Researcher: What surface of the target, a thioredoxin from Aphanomyces, does this antibody Fv cover?
Target: MTVHEKAFESAADFKAEITKPEYNDKLIIVDFTATWCGPCQAIKPALHDLATAEAGVVFFAIDVDDSDGASGELGISAMPTFHAYKNGNKVGEVVGASIDKLKALVATHK
Starting design: VH: EVQLQQSGAELVKPGASVKLSCTASGFPIKNHFMHWVKQRPEQGLEWIGRIHIILGLLKYDPKFQGKATITADTSSNTAYLQLSSLTSEDTAVYYCARLGLRGYWGQGTTLTVSS VL: DIVLTQSQKFMSTSVGDRVSVTCKASQNIYKNLAWYQQKPGQSPKALIYSATNRYSGVPDRFTGSGSGTDFTLTISNVQSEDLAEYFCQQSYSIPRTFGGGTKLEIK

Predicted starting complex, target first:
């Protein structure tokens, strides 16, 4: 599967999306990213490889310049930041561009 | 309803400083990038910079480093642009804007720098 | 800095016509481009985001197209109220930059 680019006006809109029945019992990894963020762009090839390897895991990319309200409400303060959600609940995070930490987070919760 | 209400026109002398304000209604500014843009008829639109309080991001176009200072006050829901060491080149209309998924612009503040 | 070039500074047209305003970026910005309308004496108004998406309340005669470096705002069935200056703006890099503008006159 690919990394799905998503945009949300608010955290409430984001929460409404991740609670849809199509995501029931699936791990959702959310990449809070920006085009001007070097580390954010550098990790994208590895992130896409992980998304391909983990077909049962849903991957979102949220650009903080577009979804600034949602990102602010969700407390993002560094880029990239990855959140992990399952059944509407945040189950983990990785702050910074570490593909190894992200792989471990996915392995733990998938 | 989202609105950005900017402070009134300013007439100031060269060498002075001025602080322009932009008060938001309909959303908390702490959660959004608040941009400042300068407009002169023959130079068009020039991006000055932006601030996002929660994300902790403050950036300026290098051309405005040292000239412009962008701040924001969450309690009054107001963003500010301070311009220092004013010259005739600072005579312009200044806009605040929220430029995420929705594009909202203030009405503009005319600054005239005249001896 | 990413330079946005709007090669036509002035365009003249008639009510009912179809016109295209172009914007060329100095490097690939993917779809990170917005279009704004500024009527005389008014602040800019957002028309298009992400190259192709119309903001709510914008008439469907305004259409954005393109990606990469070449972008177009098309106004079909031009109306007299479309008298304005049109600007592109890139959201790919810092600093944000604007095109020089295209003034549309309606005969």
């Amino acid at each position: 599967m690919t990394v799905h680019e998503k945009a949300f006006e608010s955290a409430a809109d984001f929460k409404a999306e991740i609670t849809k029945p199509e995501y029931n019992d699936k791990l959702i990894i959310v990449d809070f990213t920006a085009t001007w963020c070097g580390p954010c762009q550098a990790i994208k090839p590895a992130l896409h490889d992980l998304a391909t390897a983990e077909a049962g895991v849903v991957f979102f990319a949220i650009d903080v310049d577009d979804s600034d309200g949602a990102s602010g409400e969700l407390g993002i303060s560094a880029m990239p930041t990855f959140h992990a959600y399952k059944n509407g609940n945040k189950v983990g995070e990785v702050v910074g561009a570490s593909i190894d930490k992200l792989k471990a987070l996915v392995a733990t919760h998938k | 309803e989202v609105q950005l209400q900017q402070s009134g026109a300013e007439l100031v002398k060269p060498g002075a400083s001025v602080k322009l304000s932009c008060t938001a209604s309909g959303f908390p500014i702490k959660n959004h990038f608040m941009h400042w843009v300068k407009q002169r008829p023959e130079q068009g639109l020039e991006w000055i910079g932006r601030i996002h309080i929660i994300l902790g991001l403050l950036k300026y176009d290098p051309k405005f480093q040292g000239k412009a200072t962008i701040t924001a006050d969450t309690s009054s829901n107001t963003a500010y642009l301070q311009l220092s060491s004013l010259t005739s080149e600072d005579t312009a209309v200044y806009y605040c804007a929220r430029l995420g998924l929705r594009g909202y612009w203030g009405q503009g503040t005319t600054l005239t720098v005249s001896s | 800095d990413i330079v946005l070039t709007q090669s036509q500074k002035f365009m003249s047209t008639s009510v009912g016509d179809r016109v295209s305003v172009t914007c060329k970026a100095s490097q690939n910005i993917y779809k990170n481009l917005a279009w704004y309308q500024q009527k005389p004496g008014q602040s800019p108004k957002a028309l298009i985001y992400s190259a192709t998406n119309r903001y709510s309340g914008v008439p469907d005669r305004f259409t954005g197209s393109g990606s990469g470096t070449d972008f177009t705002l098309t106004i079909s069935n031009v109306q007299s109220e479309d008298l304005a200056e049109y600007f592109c703006q890139q959201s790919y890099s810092i600093p944000r930059t604007f095109g020089g503008g295209t003034k549309l006159e309606i005969k």

Modeller: An acidic stretch from D63 to E73, running into a helix, plus loops bearing A7 to E9, T35, W36 and I76. Numbering is sequential along each chain; binder residues are marked heavy or light, and unmarked ones are the target's. Every structure and outcome here is predicted, with no binding measurements involved.

Researcher: In CDR-L3, light S91 grazes T35 and D65, while light Y92 rests on T35 with a backbone hydrogen bond. Do light S91->W and Y92->F compromise recognition?

Modeller: Yes, predicted recognition is badly compromised. No reliable pose emerges. Tryptophan may be too bulky here, though the lost hydroxyl could also matter.

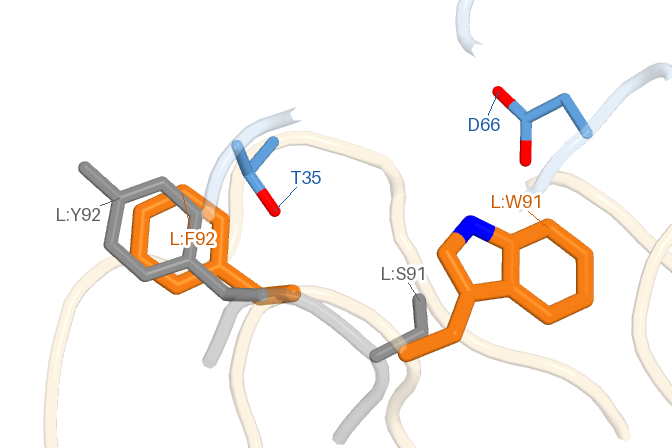
Light S91->W and Y92->F near target T35 and D66, with old side chains gray, new ones orange and the target blue. In every panel, a dashed line is a polar contact in that particular model; the text follows the consensus of the predictions, so the two can differ.

Researcher: Heavy H32 touches D68 and G69, and heavy L57 touches W36. Do heavy H32->N and L57->Y make association less stable?

Modeller: No, computed stability is about the same. Asparagine keeps D68 and tyrosine keeps W36. Heavy R98 gains a salt bridge to D68 while heavy H52 loses its hydrogen bond there, so the shifts may cancel.

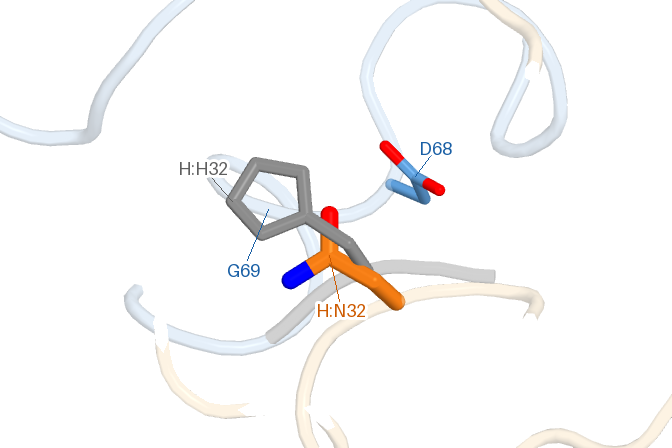
Heavy H32->N beside target D68 and G69.

Researcher: Heavy I54 lies against G72, and heavy G100 brushes D65, D66 and D68. Tell me plainly whether heavy I54->L with G100->Y helps or harms.

Modeller: It harms predicted binding severely. The mutant has no dependable pose. Possibly a ring cannot fit where glycine approaches the acidic loop.

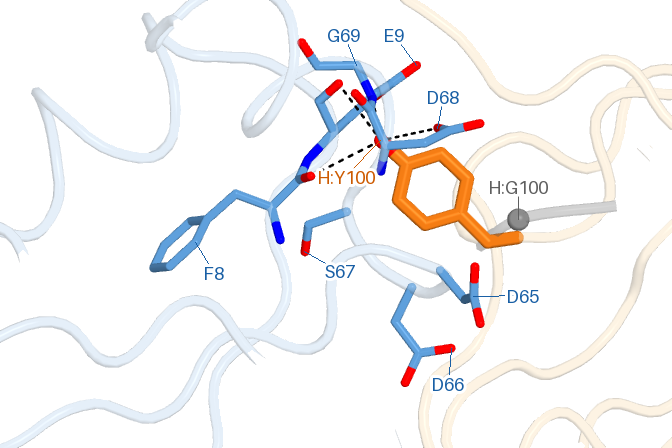
Heavy G100->Y near target D65, D66 and D68.

Researcher: Heavy L101 nestles against A7, F8, E9 and D66. Does heavy L101->E, with light Y92->F at T35, undermine what the working design does well?

Modeller: Yes, it heavily undermines modelled binding, leaving the pose uncertain. Glutamate would plausibly be repelled by E9 and D66, but light Y92->F remains a suspect too.

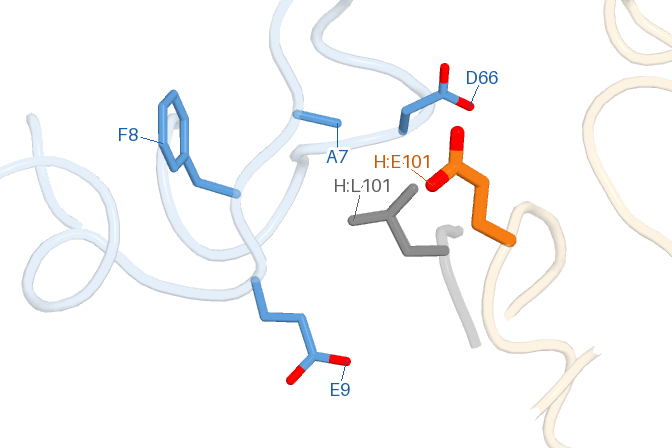
Heavy L101->E, laid onto the earlier pose, by target A7, F8, E9 and D66.

Researcher: Heavy N31 in CDR-H1 hydrogen-bonds to G69, backbone to backbone; heavy G103 has no steady contact. Would you keep or drop heavy N31->F with G103->A?

Modeller: Keep it; predicted binding improves, and this becomes the working design. Phenylalanine retains the bond and covers G72 and E73, where glycine leaves the helix surface open. Alanine makes no steady contact but might stiffen CDR-H3, so either could contribute.

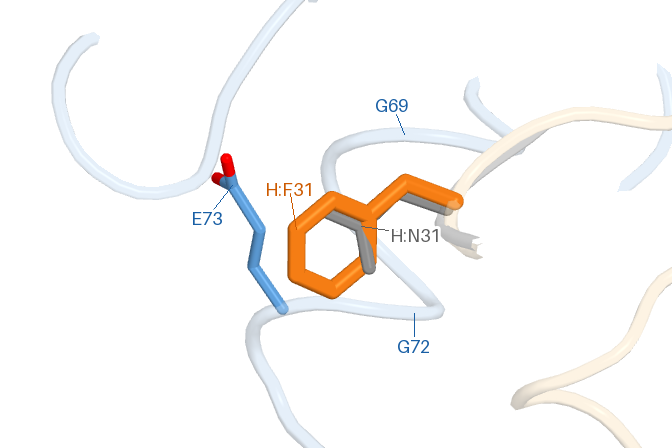
Heavy N31->F by target G69, G72 and E73.

Researcher: Next to heavy L101 and its A7 patch, heavy R102 forms a salt bridge with E9. Do heavy L101->K and R102->K compromise recognition?

Modeller: Yes, modelled recognition falls sharply. Heavy K102 keeps the bridge, but heavy K101 touches only A7. Positive charge apparently cannot substitute for close packing, even among acids.

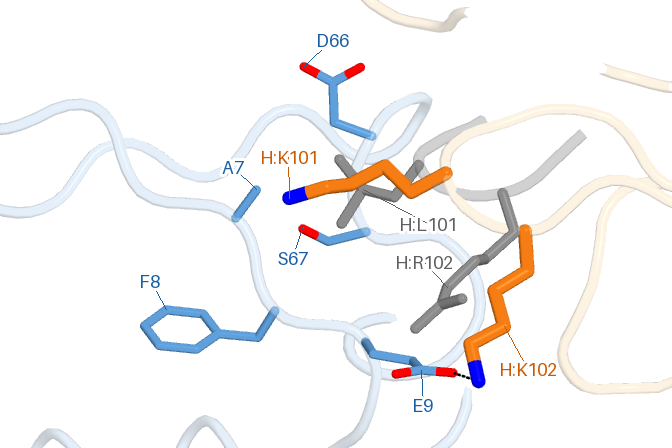
Heavy L101->K and R102->K near target A7, F8, E9 and D66.

Researcher: Heavy F31 covers G72 and E73, and heavy L101 spans A7 to E9 and D66. Do heavy F31->L and L101->P make association less stable?

Modeller: Yes, it is predicted to be less stable. Leucine preserves the helix contacts, whereas proline retains only D66, making it the likelier cause.

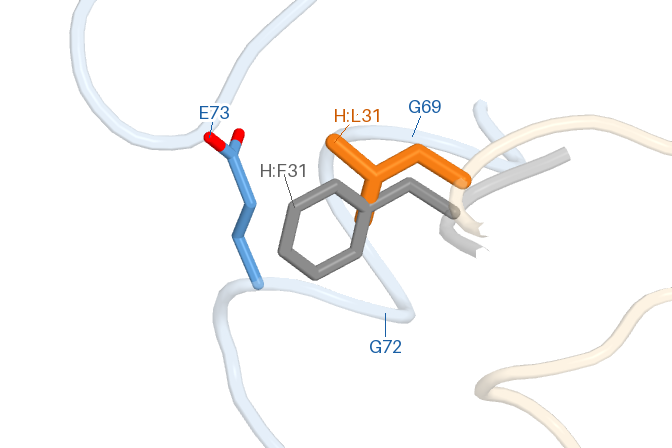
Heavy F31->L by target G69, G72 and E73.

Researcher: Heavy L55 in CDR-H2 meets V64, S71 and I76; light S91 skims T35 and D65. Does heavy L55->V with light S91->E help or harm?

Modeller: It harms greatly in the prediction, and no trustworthy pose remains. Valine may fall short of the hydrophobic patch, and glutamate may repel D65.

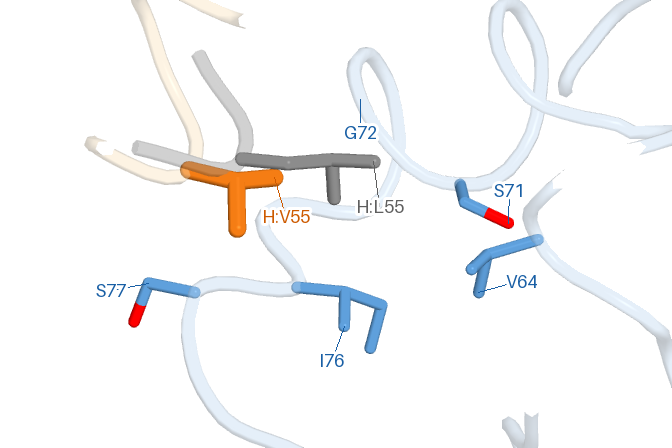
Heavy L55->V, laid onto the earlier pose, near target V64, S71 and I76.

Researcher: Heavy R102 pairs with E9, and light Y92 leans on T35. Do heavy R102->F and light Y92->L undermine the working design?

Modeller: Yes, computed binding is far weaker. Leucine keeps both kinds of contact with T35. Phenylalanine still touches E9 but cannot form the salt bridge, probably a costly loss.

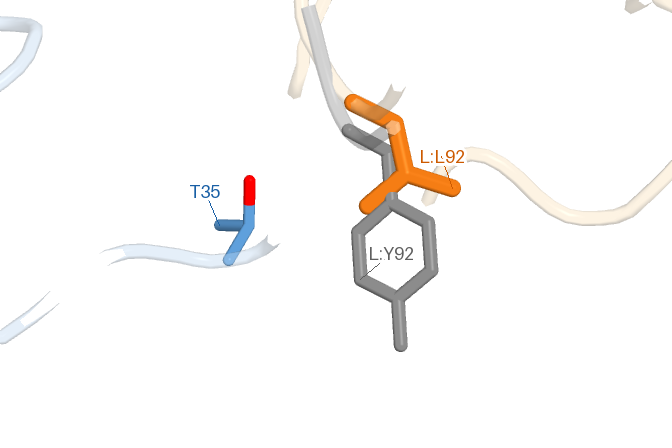
Light Y92->L beside target T35.

Researcher: Heavy F33 lies against D65 and D68, and light R96 has a salt bridge to D65. Keep or drop heavy F33->N with light R96->Y?

Modeller: Drop it; predicted binding suffers. Both new residues hydrogen-bond to D65, and the backbone bond to D68 survives. Neutral hydrogen bonds seem poor compensation for ring packing plus a charge pair.

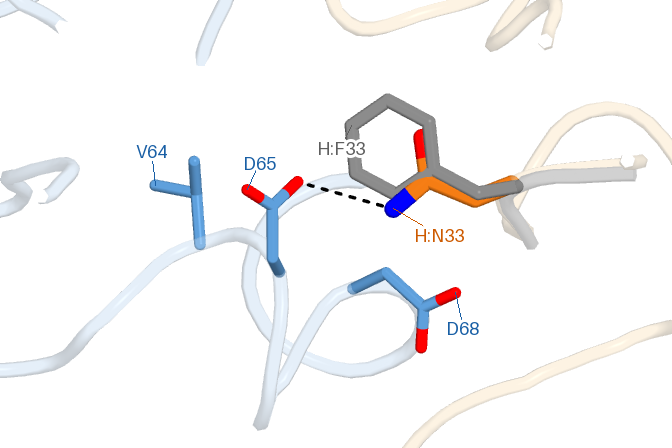
Heavy F33->N near target V64, D65 and D68.

Researcher: Light Y92 sits on T35, and light I94 on W36. Do light Y92->T and I94->Y compromise recognition?

Modeller: Yes, predicted recognition is much poorer. Threonine holds only the backbone bond to T35. Tyrosine keeps W36 and hydrogen-bonds to D65, while heavy R50 loses its D65 salt bridge and heavy L101 its D66 packing. The larger ring may disturb its neighbours.

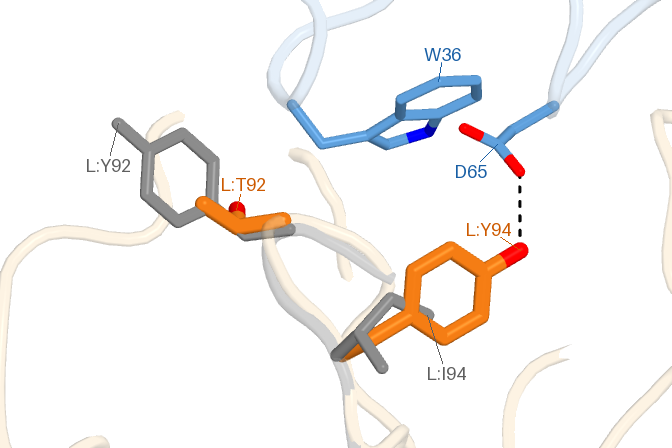
Light I94->Y and Y92->T near target W36 and D65, with the old binder laid onto the new pose.

Researcher: Heavy L57 contacts W36, and heavy L99 lightly touches D65 and D68. Do heavy L57->A and L99->G make association less stable?

Modeller: Yes, modelled stability drops. Alanine no longer reaches W36, and glycine only grazes D68. Lost hydrophobic cover and a looser CDR-H3 are both plausible causes.

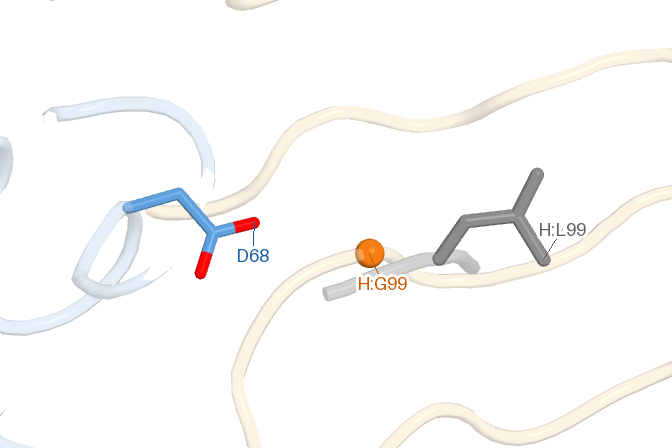
Heavy L99->G beside target D68.

Researcher: With heavy I54 on G72 and heavy L101 against A7 to E9 and D66, does heavy I54->L with L101->F help or harm?

Modeller: It harms predicted binding considerably. Leucine hardly reaches G72; phenylalanine keeps A7 to E9 and bonds to the D66 backbone, but loses packing there. Both mutants containing heavy I54->L fare badly, hinting that branching near the backbone matters.

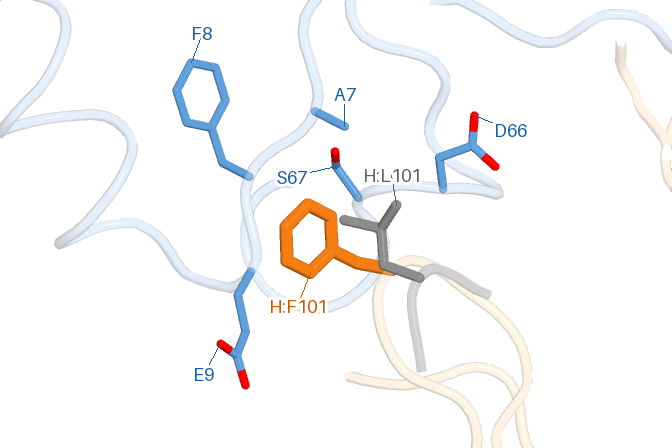
Heavy L101->F near target A7, F8, E9 and D66.

Researcher: Heavy F31 and I54 both touch G72, the former also E73. Do heavy F31->N and I54->T undermine the working design?

Modeller: No, this mutant keeps pace in the prediction, but is not adopted. Threonine, branched like isoleucine, holds G72. Asparagine keeps only the G69 bond, so either the ring matters modestly or threonine compensates.

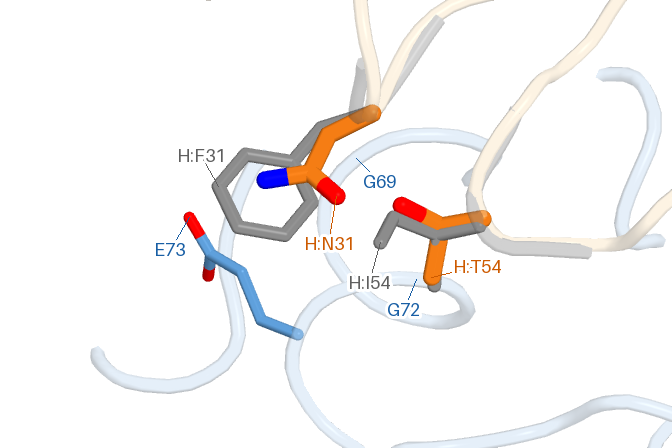
Heavy F31->N and I54->T by target G69, G72 and E73.

Researcher: Heavy R50 forms a salt bridge with D65, and heavy I54 rests on G72. Keep or drop heavy R50->F with I54->V?

Modeller: Keep it; computed binding improves, giving a new working design. Phenylalanine settles against W36, valine holds G72, and heavy F33 gains V64. Since light R96 still pairs with D65, hydrophobic packing may be worth more than another arginine, though valine could share the credit.

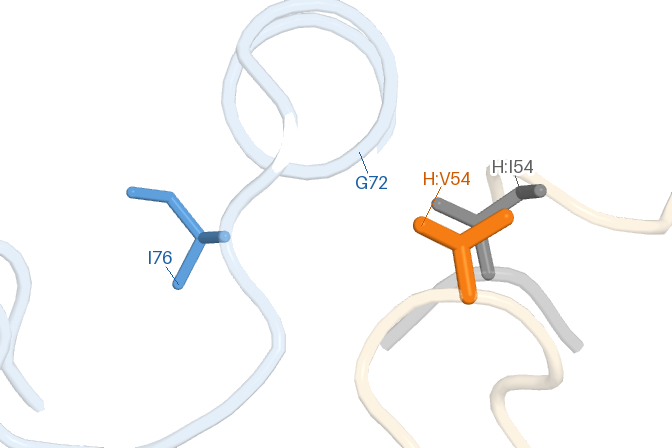
Heavy I54->V near target G72 and I76.

Researcher: Heavy L101 fits against A7 to E9 and D66, and light S50 in CDR-L2 just brushes D66. Do heavy L101->Y and light S50->Y compromise recognition?

Modeller: No, predicted recognition is essentially unaffected, and the working design stays. Heavy Y101 keeps A7 to E9 and adds a backbone hydrogen bond with D68; light Y50 bonds to E5. Heavy H32 and F33 lose contacts with D68, perhaps offsetting those gains.

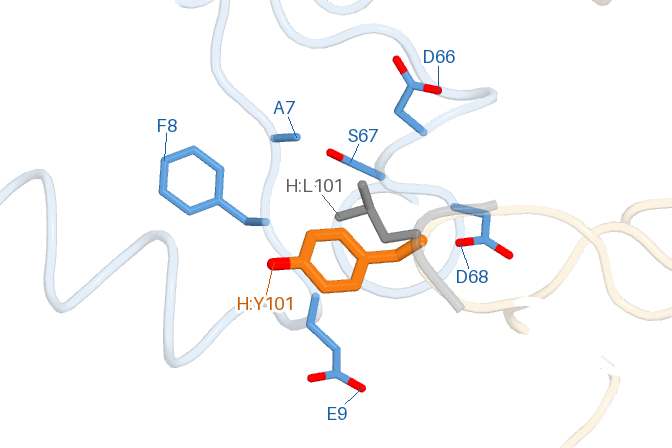
Heavy L101->Y near target A7, F8, E9, D66 and D68.

Researcher: Heavy F31 lies along G69, G72 and E73, and heavy L55 against V64 and I76. Do heavy F31->W and L55->N make association less stable?

Modeller: Yes, far less stable in the model. Tryptophan retains the helix contacts, but asparagine trades hydrophobic packing for a hydrogen bond to the I76 backbone, the likelier problem.

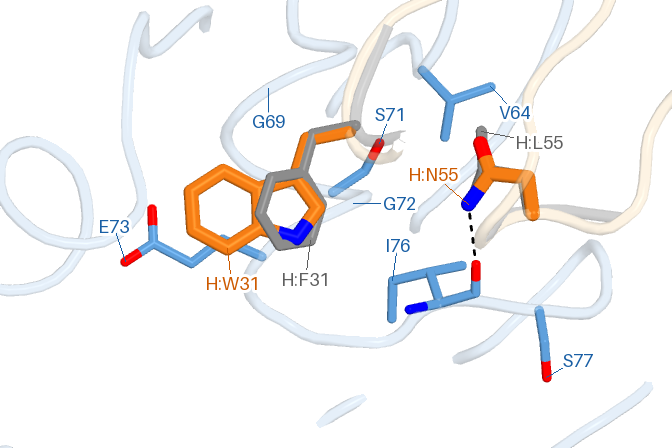
Heavy F31->W and L55->N near target V64, G72, E73 and I76.

Researcher: Which design is best overall?

Modeller: The one carrying heavy N31->F, R50->F, I54->V and G103->A. Its predicted binding is far better than the starting design's, with a confidently modelled interface.
Final design: VH: EVQLQQSGAELVKPGASVKLSCTASGFPIKFHFMHWVKQRPEQGLEWIGFIHIVLGLLKYDPKFQGKATITADTSSNTAYLQLSSLTSEDTAVYYCARLGLRAYWGQGTTLTVSS VL: DIVLTQSQKFMSTSVGDRVSVTCKASQNIYKNLAWYQQKPGQSPKALIYSATNRYSGVPDRFTGSGSGTDFTLTISNVQSEDLAEYFCQQSYSIPRTFGGGTKLEIK

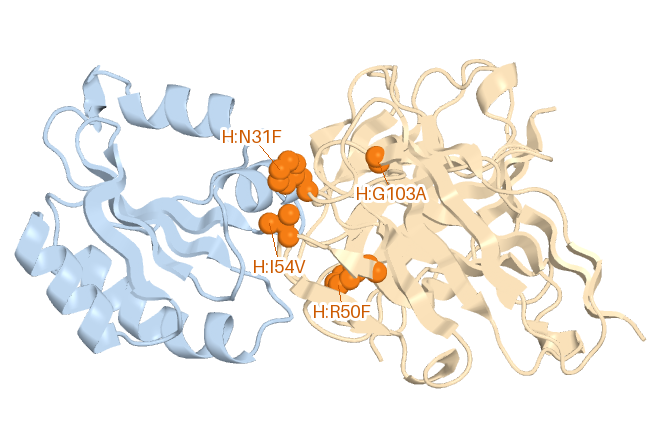
The final complex, with the target pale blue, the binder pale orange and the changed side chains as orange spheres.

Researcher: What does this target want from a binder?

Modeller: The predictions favor hydrophobic cover with well-placed positive charges, although paired replacements leave individual roles uncertain. Around W36, they favor heavy F50, heavy L57 and light I94; against V64 and I76, heavy L55. The helix suits a compact, beta-branched residue at heavy 54 and perhaps a ring at heavy 31. Heavy F33 covers D65 and D68, while light R96 and heavy R102 pair with D65 and E9. Heavy 101 suits leucine, with tyrosine tolerated in one pairing, and T35 suits light Y92.

They argue against charge or proline at heavy 101, bulk at heavy 100, bulk or acid at light 91, leucine at heavy 54, and shorter or polar residues at heavy 55. On this surface, a new hydrogen bond seldom appears to repay lost packing.